The target, a DUF2507 domain-containing protein from Bacillaceae: MKKTERNLSTSEQSIPLFGHHIIRNVLMSDLLGKDHESILYWAGKKIARQYSQESLEDIIAFFSKVGWGELTVLKEKQDEISLELVSPFHKEKVSVSHQLEAGFLAEQLEELKKHMTEAIVQEKKDKAIITLKWDRKDPIKY

The starting design, an 83-residue minibinder: DEDEENERIIREDLRELIEAIMELARAIEEDADEDELIDAEFRFRLAIHRLANAGEDNPAMQIFLFKIFAIIQRLLSEYRRRR

The predicted pose of the binder on its target:
């Protein structure tokens, strides 16, 4: 993390949710077009590589810190984990795509598990269910 | 020999991608429930991922794989909206 980003990461400053909405949900959709969800999923993986976390607990804290919402573990299996995301937009009853968060989670879990990981989002009225699955036979090459 | 092994890996990964796409097509055609559709979608996503890894130094392959991924995701989104 760059020195100037350290100042932002420890800042107590906040911004209105409406401003975040304009950038994240209006501008991104308009700029990226019909493929915006697919582009955001892959962009989330890129962001994860820049802001790697060391554990699932750290990932949950990061989501809360950056205002993406509260993550809860719903279930965990040998090759699968399901997470619940309740974002600030859910509390305001605003429908948004969580593909950026899903891509971020897929990449973070892949780094932690050392296996290729993908994520699928099921958008609900008041939450998103993000299921991550990895293939234990296909370790990542680094 | 390393080139031959790499070609075998890509050929096998491509076969898996084709099979995963066919499984998705069957699930849509048979109006499979959401759990079955999600399983097929994971198979597809992991197949794309394997090929992306096998071709990580091939920009043309990366563009090709992204286009397939985006097309399939839009088709799935449309299917889910209609049913």
């Amino acid at each position: 993390m760059k020195k100037t980003e350290r100042n932002l990461s420890t800042s107590e400053q906040s911004i209105p949710l409406f401003g975040h909405h304009i950038i994240r949900n209006v501008l991104m959709s308009d700029l990226l077009g019909k493929d915006h969800e697919s582009i955001l999923y892959w962009a989330g993986k890129k962001i994860a590589r820049q802001y790697s976390q060391e554990s699932l607990e750290d990932i949950i804290a990061f989501f809360s810190k950056v205002g993406w919402g509260e993550l809860t573990v719903l279930k965990e299996k040998q090759d699968e984990i399901s997470l619940e995301l309740v974002s600030p937009f859910h509390k305001e009853k605003v429908s948004v795509s969580h593909q950026l968060e899903a891509g971020f989670l897929a990449e973070q879990l892949e780094e932690l598990k050392k296996h290729m990981t993908e994520a699928i989002v099921q958008e609900k009225k008041d939450k998103a269910i993000i299921t991550l699955k990895w293939d234990r036979k296909d370790p990542i090459k680094y | 020999d390393e080139d031959e092994e790499n070609e075998r890996i890509i050929r096998e990964d491509l076969r898996e991608l084709i099979e995963a796409i066919m499984e998705l097509a069957r699930a849509i055609e048979e109006d499979a429930d959401e759990d079955e559709l999600i399983d097929a979608e994971f198979r597809f996503r992991l197949a794309i991922h394997r090929l992306a890894n096998a071709g990580e130094d091939n920009p043309a392959m990366q563009i090709f794989l992204f286009k397939i991924f985006a097309i399939i995701q839009r088709l799935l989104s449309e299917y889910r909206r209609r049913r």

The site has two parts. The binder's second helix lies across target strands carrying Glu118, Ile120 and Lys133, while its third helix meets a target helix around Ser38, Tyr41 and Trp42. All structures and binding effects here are computed, not measured. Each variant edits the best binder so far, called the parent.

Q: What happens on changing phenylalanine 42 to glutamine?

A: The variant is far inferior by the score. The parent's Phe42 rests against target residues 118 to 120 and 131 to 133. With glutamine, the binder cannot be placed reliably, which suggests that a flexible, polar side chain is a poor substitute for the ring.

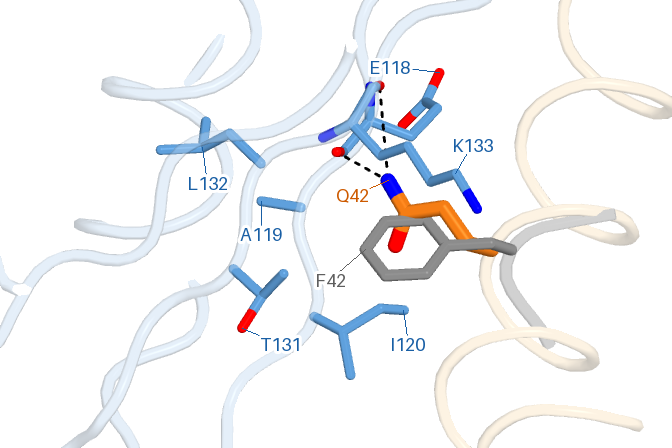
Phenylalanine 42 (gray) to glutamine (orange), with target residues including Glu118, Ile120 and Lys133 in blue. Only one of the repeated predictions is pictured each time, with dashes for its possible hydrogen bonds; the text counts only contacts that most of the models share.

Q: What about phenylalanine 42 to tyrosine, with arginine 45 to tryptophan?

A: This too is far inferior by the score, with no dependable binding geometry. Tyrosine adds a hydroxyl to a closely packed ring, and tryptophan cannot reproduce Arg45's salt bridge to target Glu118. Either edit could be responsible.

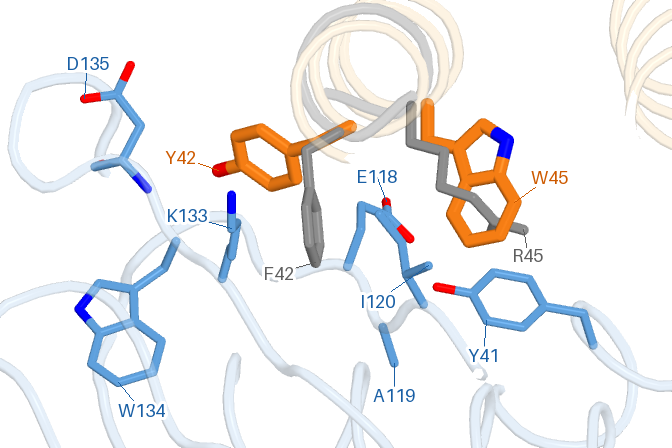
Phenylalanine 42 to tyrosine and arginine 45 to tryptophan, near target Glu118, Ile120 and Lys133.

Q: How does isoleucine 38 to valine fare alongside phenylalanine 66 to histidine?

A: The modelled interface deteriorates. The shorter valine only grazes target Gln122, where isoleucine packs. Histidine keeps Phe66's contact with target Trp42 but loses Ser38 and Ile39. Both edits thin the packing, and new contacts with target Asp35 and Glu37 apparently do not compensate.

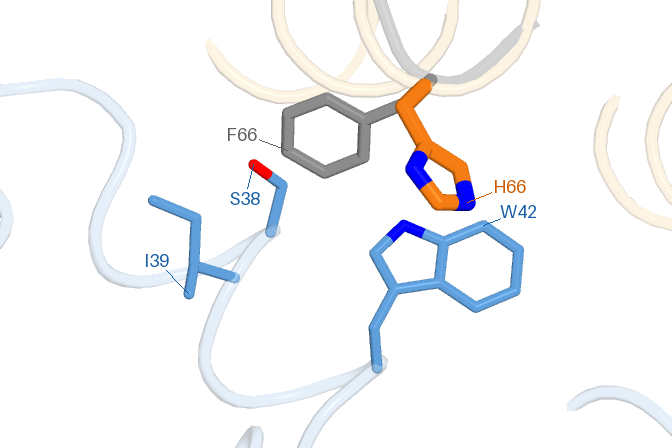
Phenylalanine 66 to histidine, beside target Ser38, Ile39 and Trp42.

Q: What follows from glutamate 34 to lysine plus glutamate 41 to arginine?

A: By the score, the pair is inferior. Position 41 still touches target Ile120, but Lys34 brings positive charge near target Lys124, and binder Arg45 loses its salt bridge. Repulsion may contribute, though neither edit is tested alone.

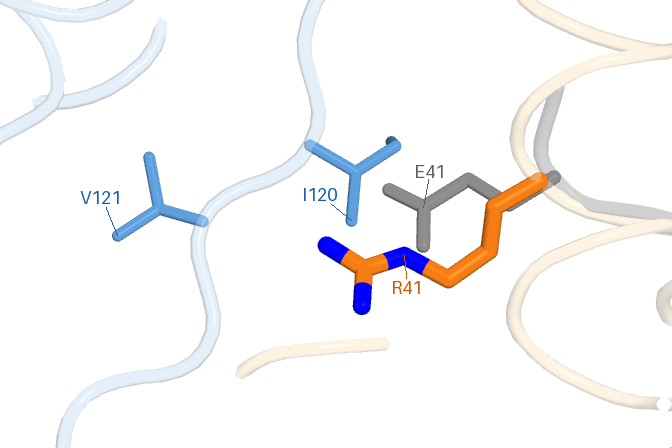
Glutamate 41 to arginine, with target Ile120 and Val121.

Q: And arginine 74 to lysine?

A: The modelled interface deteriorates. Arg74 lies against target Lys34, despite their like charges, and forms a salt bridge with target Asp35. Lysine loses the bridge and most of the packing, so arginine's reach and broad tip probably matter.

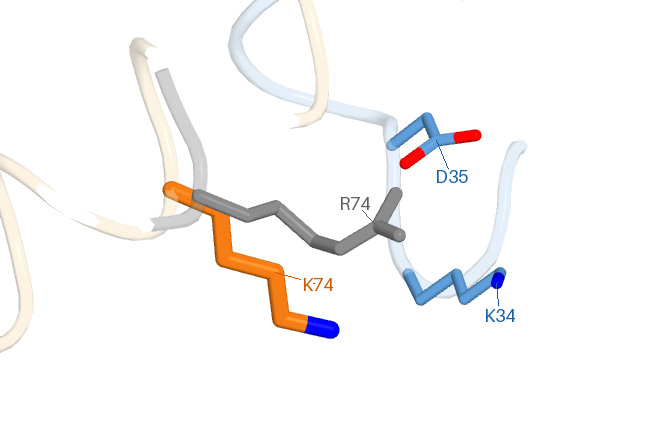
Arginine 74 to lysine, next to target Lys34 and Asp35.

Q: What does phenylalanine 42 to tyrosine do when paired with arginine 45 to threonine?

A: The result is inferior by the score. Tyr42 gains target Trp134 but leaves Ala119, Thr131 and Leu132. Thr45 touches target Tyr41 and Glu118, without arginine's salt bridge or its hydrogen bond to the target backbone. The setback is milder than with tryptophan at 45, perhaps because threonine is easier to accommodate.

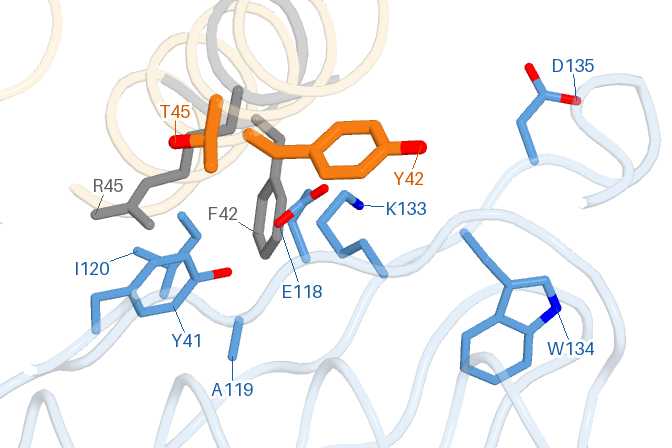
Phenylalanine 42 to tyrosine and arginine 45 to threonine, near target Tyr41, Glu118 and Trp134.

Q: What is the effect of leucine 46 to phenylalanine?

A: The modelled interface improves, and this variant becomes the parent. Leucine contacts only target Glu118, whereas the ring also reaches Thr117, Lys133, Trp134 and Asp135. It likely covers surface that leucine leaves open, since even charged residues offer carbon atoms to pack against. Binder Ala70 also gains contact with target Asp35.

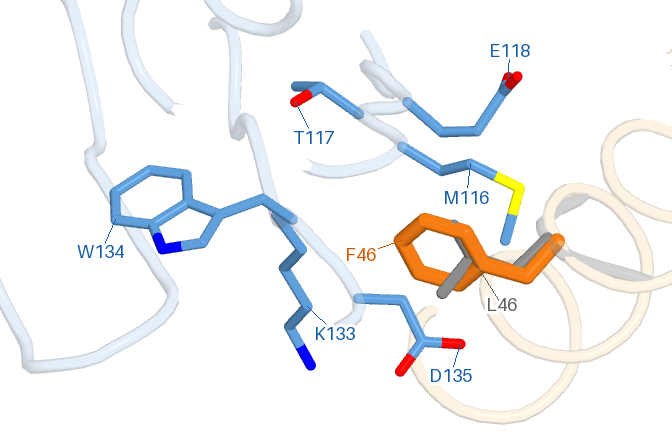
Leucine 46 to phenylalanine, among target Thr117, Glu118, Lys133 and Trp134.

Q: How does histidine 49 to lysine compare with this parent?

A: It is inferior by the score. His49 hydrogen-bonds to target Glu110 and Glu118. Lysine makes a salt bridge with Glu110, but gives up the Glu118 bond and approaches the target's positive Lys45. Binder Arg45 also loses its salt bridge, and together these costs seem to outweigh the gain.

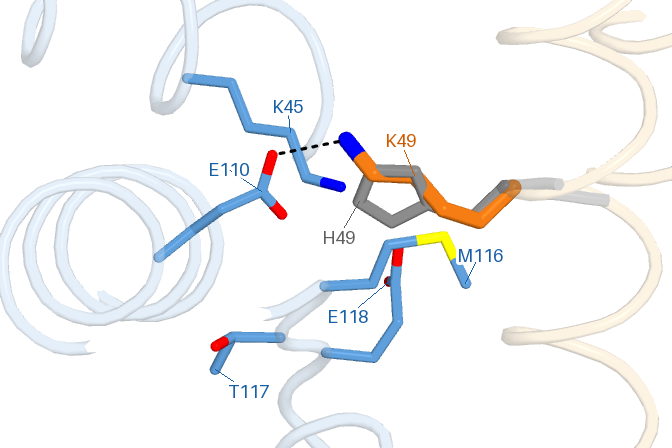
Histidine 49 to lysine, with target Lys45, Glu110 and Glu118.

Q: What comes of phenylalanine 42 to leucine together with isoleucine 48 to leucine?

A: The modelled interface deteriorates sharply. Leu42 misses target Ala119 and Thr131, position 48 loses a faint contact with target Trp42, and binder Arg45, His49 and Phe69 each lose an interaction. Removing the ring is the likelier cause, given the glutamine result, but this variant does not isolate it.

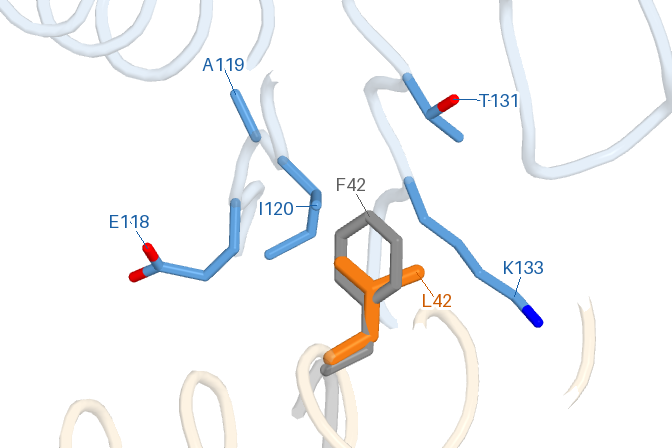
Phenylalanine 42 to leucine, against target Ala119, Ile120 and Thr131.

Q: What about arginine 45 to leucine?

A: The variant is about level by the score, so the parent stays. Leucine gives up the salt bridge to target Glu118 and hydrogen bonds to Tyr41 and Ala119, yet still sits against Glu118 and Ile120. Packing may therefore be much of what arginine supplies here.

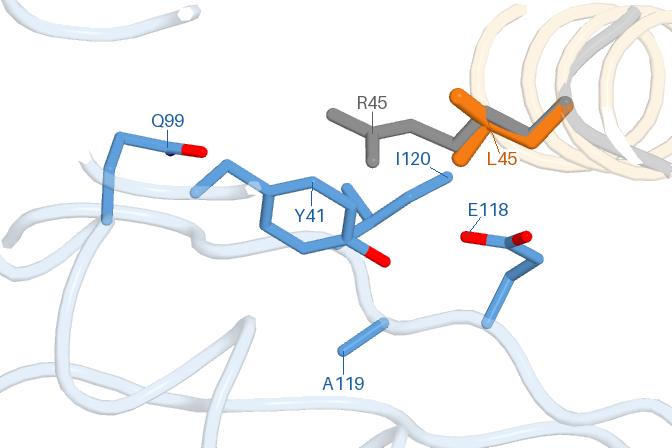
Arginine 45 to leucine, near target Tyr41, Glu118 and Ile120.

Q: How do isoleucine 38 to methionine and serine 77 to lysine fare together?

A: They are superior by the score, and both pass into the new parent. The longer methionine keeps target Gln122 and adds Ile120 and Thr131. Where serine only brushes target Glu37, lysine lies alongside it and forms a salt bridge. Either edit, or both, could explain the gain.

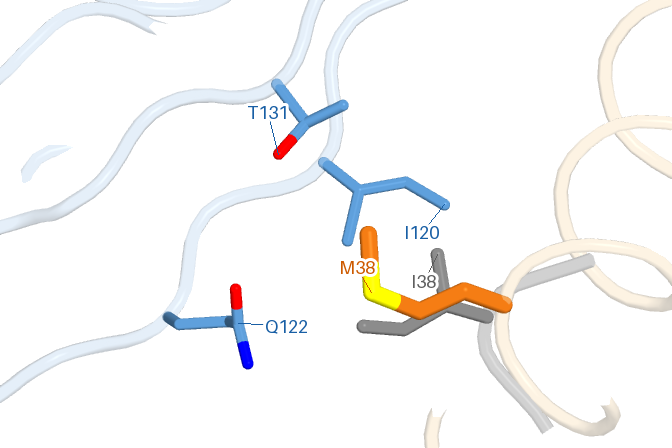
Isoleucine 38 to methionine, with target Ile120, Gln122 and Thr131.

Q: What happens with glutamate 34 to methionine and lysine 77 to valine?

A: The modelled interface deteriorates. Position 34 scarcely reaches target Gln122 either way, while the short, neutral valine loses the salt bridge and most contact with target Glu37. That points to position 77, without proving it.

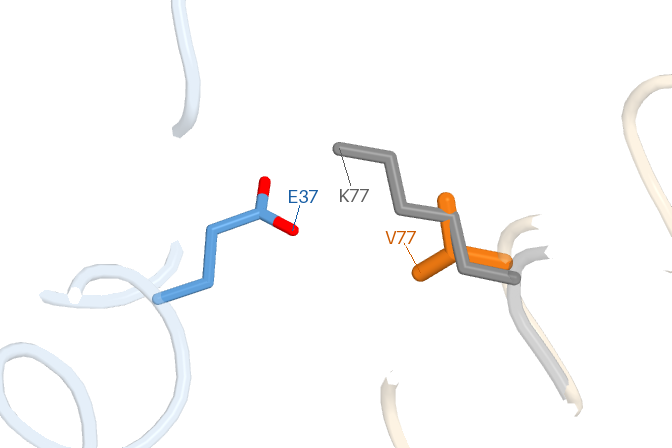
Lysine 77 to valine, opposite target Glu37.

Q: And glutamine 73 to asparagine?

A: The modelled interface holds about steady, and the edit is not kept. Asparagine turns a glancing contact with target Ser38 into a hydrogen bond, but binder Arg45 loses its bond to target Tyr41. The two changes may cancel.

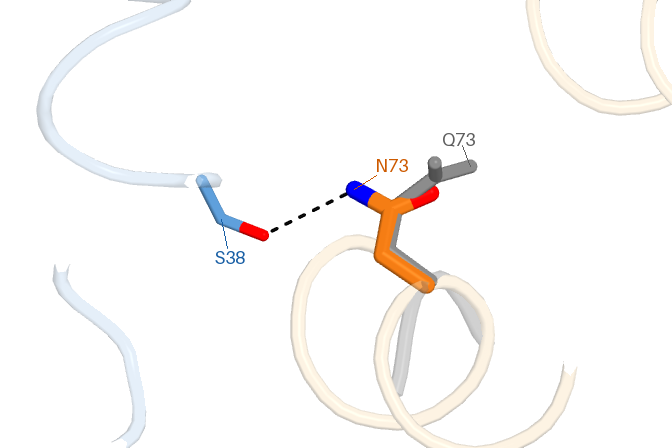
Glutamine 73 to asparagine, beside target Ser38.

Q: What does aspartate 3 to alanine do?

A: Little changes by the score, and the parent stands. Neither side chain, on the binder's first helix, makes lasting contact with the target.

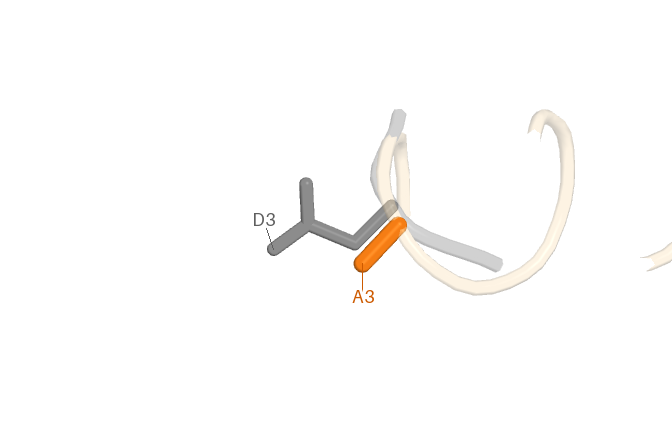
Aspartate 3 to alanine, with no target residue close enough to show.

Q: What if asparagine 53 to arginine accompanies glutamine 73 to asparagine?

A: The pair roughly ties the parent by the score and is set aside. Arg53 settles against target Met116, which Asn53 only skims, and Asn73 again bonds to target Ser38. Hydrogen bonds lost elsewhere, to target Tyr41 and Glu110, may offset these gains.

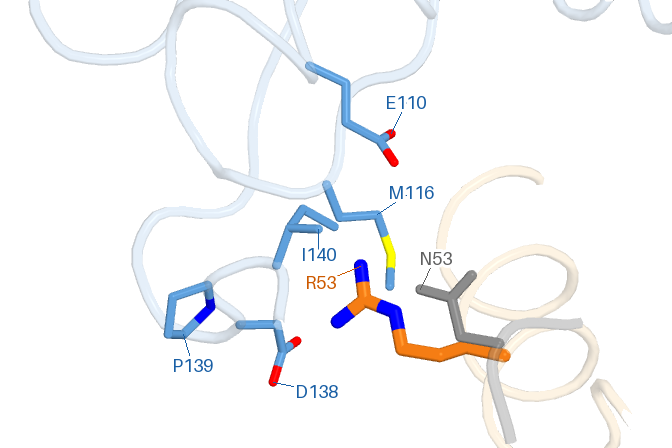
Asparagine 53 to arginine, near target Glu110, Met116 and Ile140.

Q: How does histidine 49 to tyrosine turn out?

A: It proves inferior by the score. Tyrosine keeps the hydrogen bond to target Glu110 and the packing against Met116, but touches Glu118 without bonding to it. As with lysine, the replacement seems unable to serve both glutamates the way histidine's compact ring does.

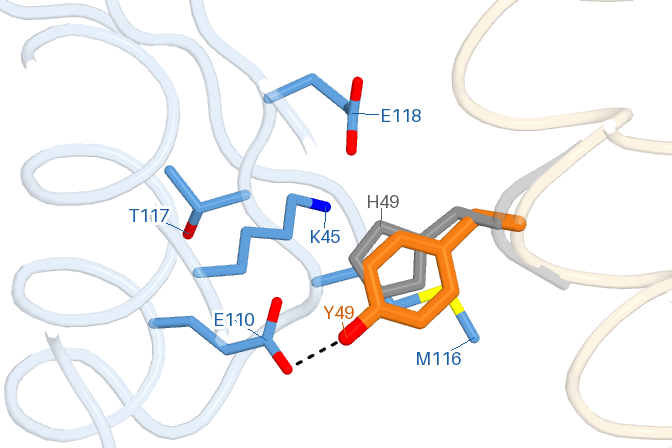
Histidine 49 to tyrosine, among target Glu110, Met116 and Glu118.

Q: What about asparagine 53 to arginine alone?

A: The modelled interface is about as good as before, and the parent is retained. Arginine adds firmer contact with target Met116 and a salt bridge to Glu110. The contacts do not explain why this brings no benefit.

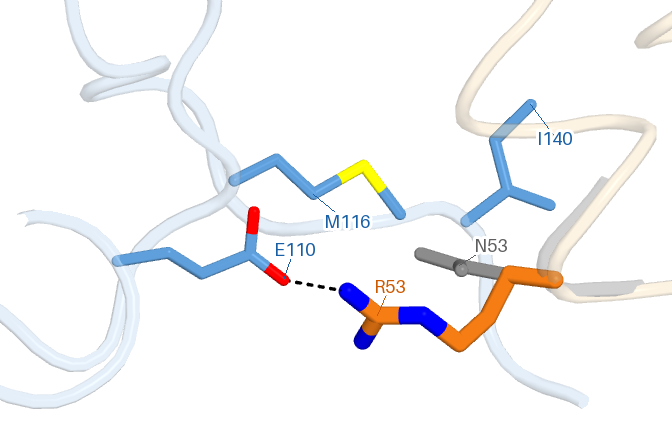
Asparagine 53 to arginine, with target Glu110, Met116 and Ile140.

Q: What is the effect of leucine 65 to valine?

A: The variant is comparable by the score and is not carried forward. Valine packs against target Trp42, which leucine hardly meets, but this contact appears to add little.

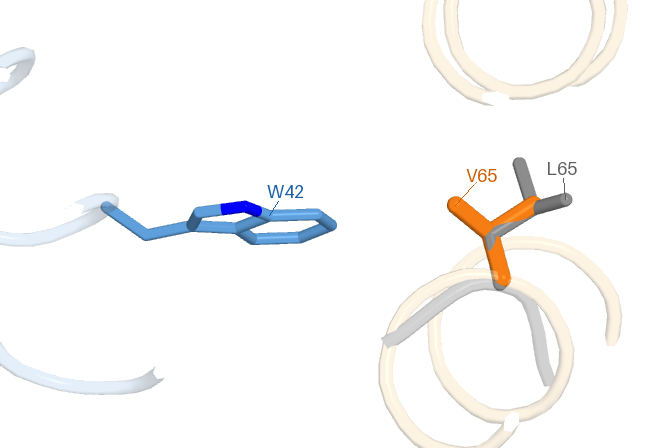
Leucine 65 to valine, next to target Trp42.

The best design carries leucine 46 to phenylalanine, isoleucine 38 to methionine and serine 77 to lysine. It is far superior to the start by the score, and its interface is predicted with confidence.

Its sequence: DEDEENERIIREDLRELIEAIMELARAIEEDADEDELMDAEFRFRFAIHRLANAGEDNPAMQIFLFKIFAIIQRLLKEYRRRR

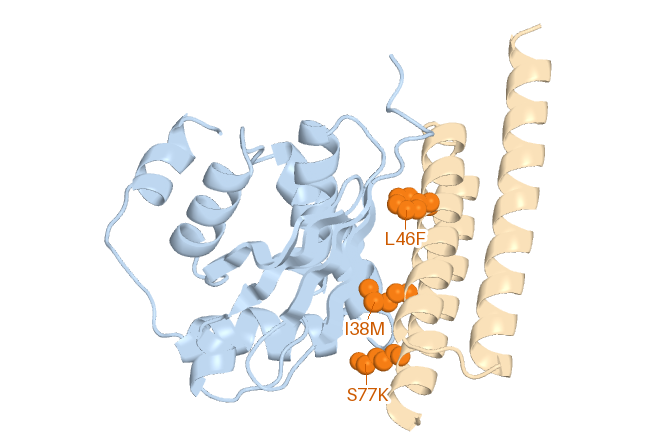
The final complex, with the target pale blue, the binder pale orange and the side chains that differ from the start as orange spheres.

Against this target, the predictions favor broad hydrophobic packing over the strands, from binder Phe42 and Phe46 and probably Met38. Every variant that replaces Phe42 fares worse, even with tyrosine, although only glutamine is tested alone. Nearby, binder position 49 prefers a histidine bonding to both target Glu110 and Glu118, while position 45 accepts arginine or leucine lying against target Glu118 and Ile120.

On the binder's third helix, the favored design keeps Phe66 and Phe69 against target Trp42, with long positive side chains reaching the target's acids: Arg74 to Asp35 and Lys77 to Glu37. Binder Arg50 similarly pairs with target Asp135 and Asp138, though it and Phe69 are never edited. The predictions argue against shortening Arg74 and, less directly, against shrinking the side chains at 38 and 66 or placing positive charge beside target Lys45 or Lys124. An extra hydrogen bond or salt bridge, as at binder positions 73 and 53, does not by itself improve predicted binding.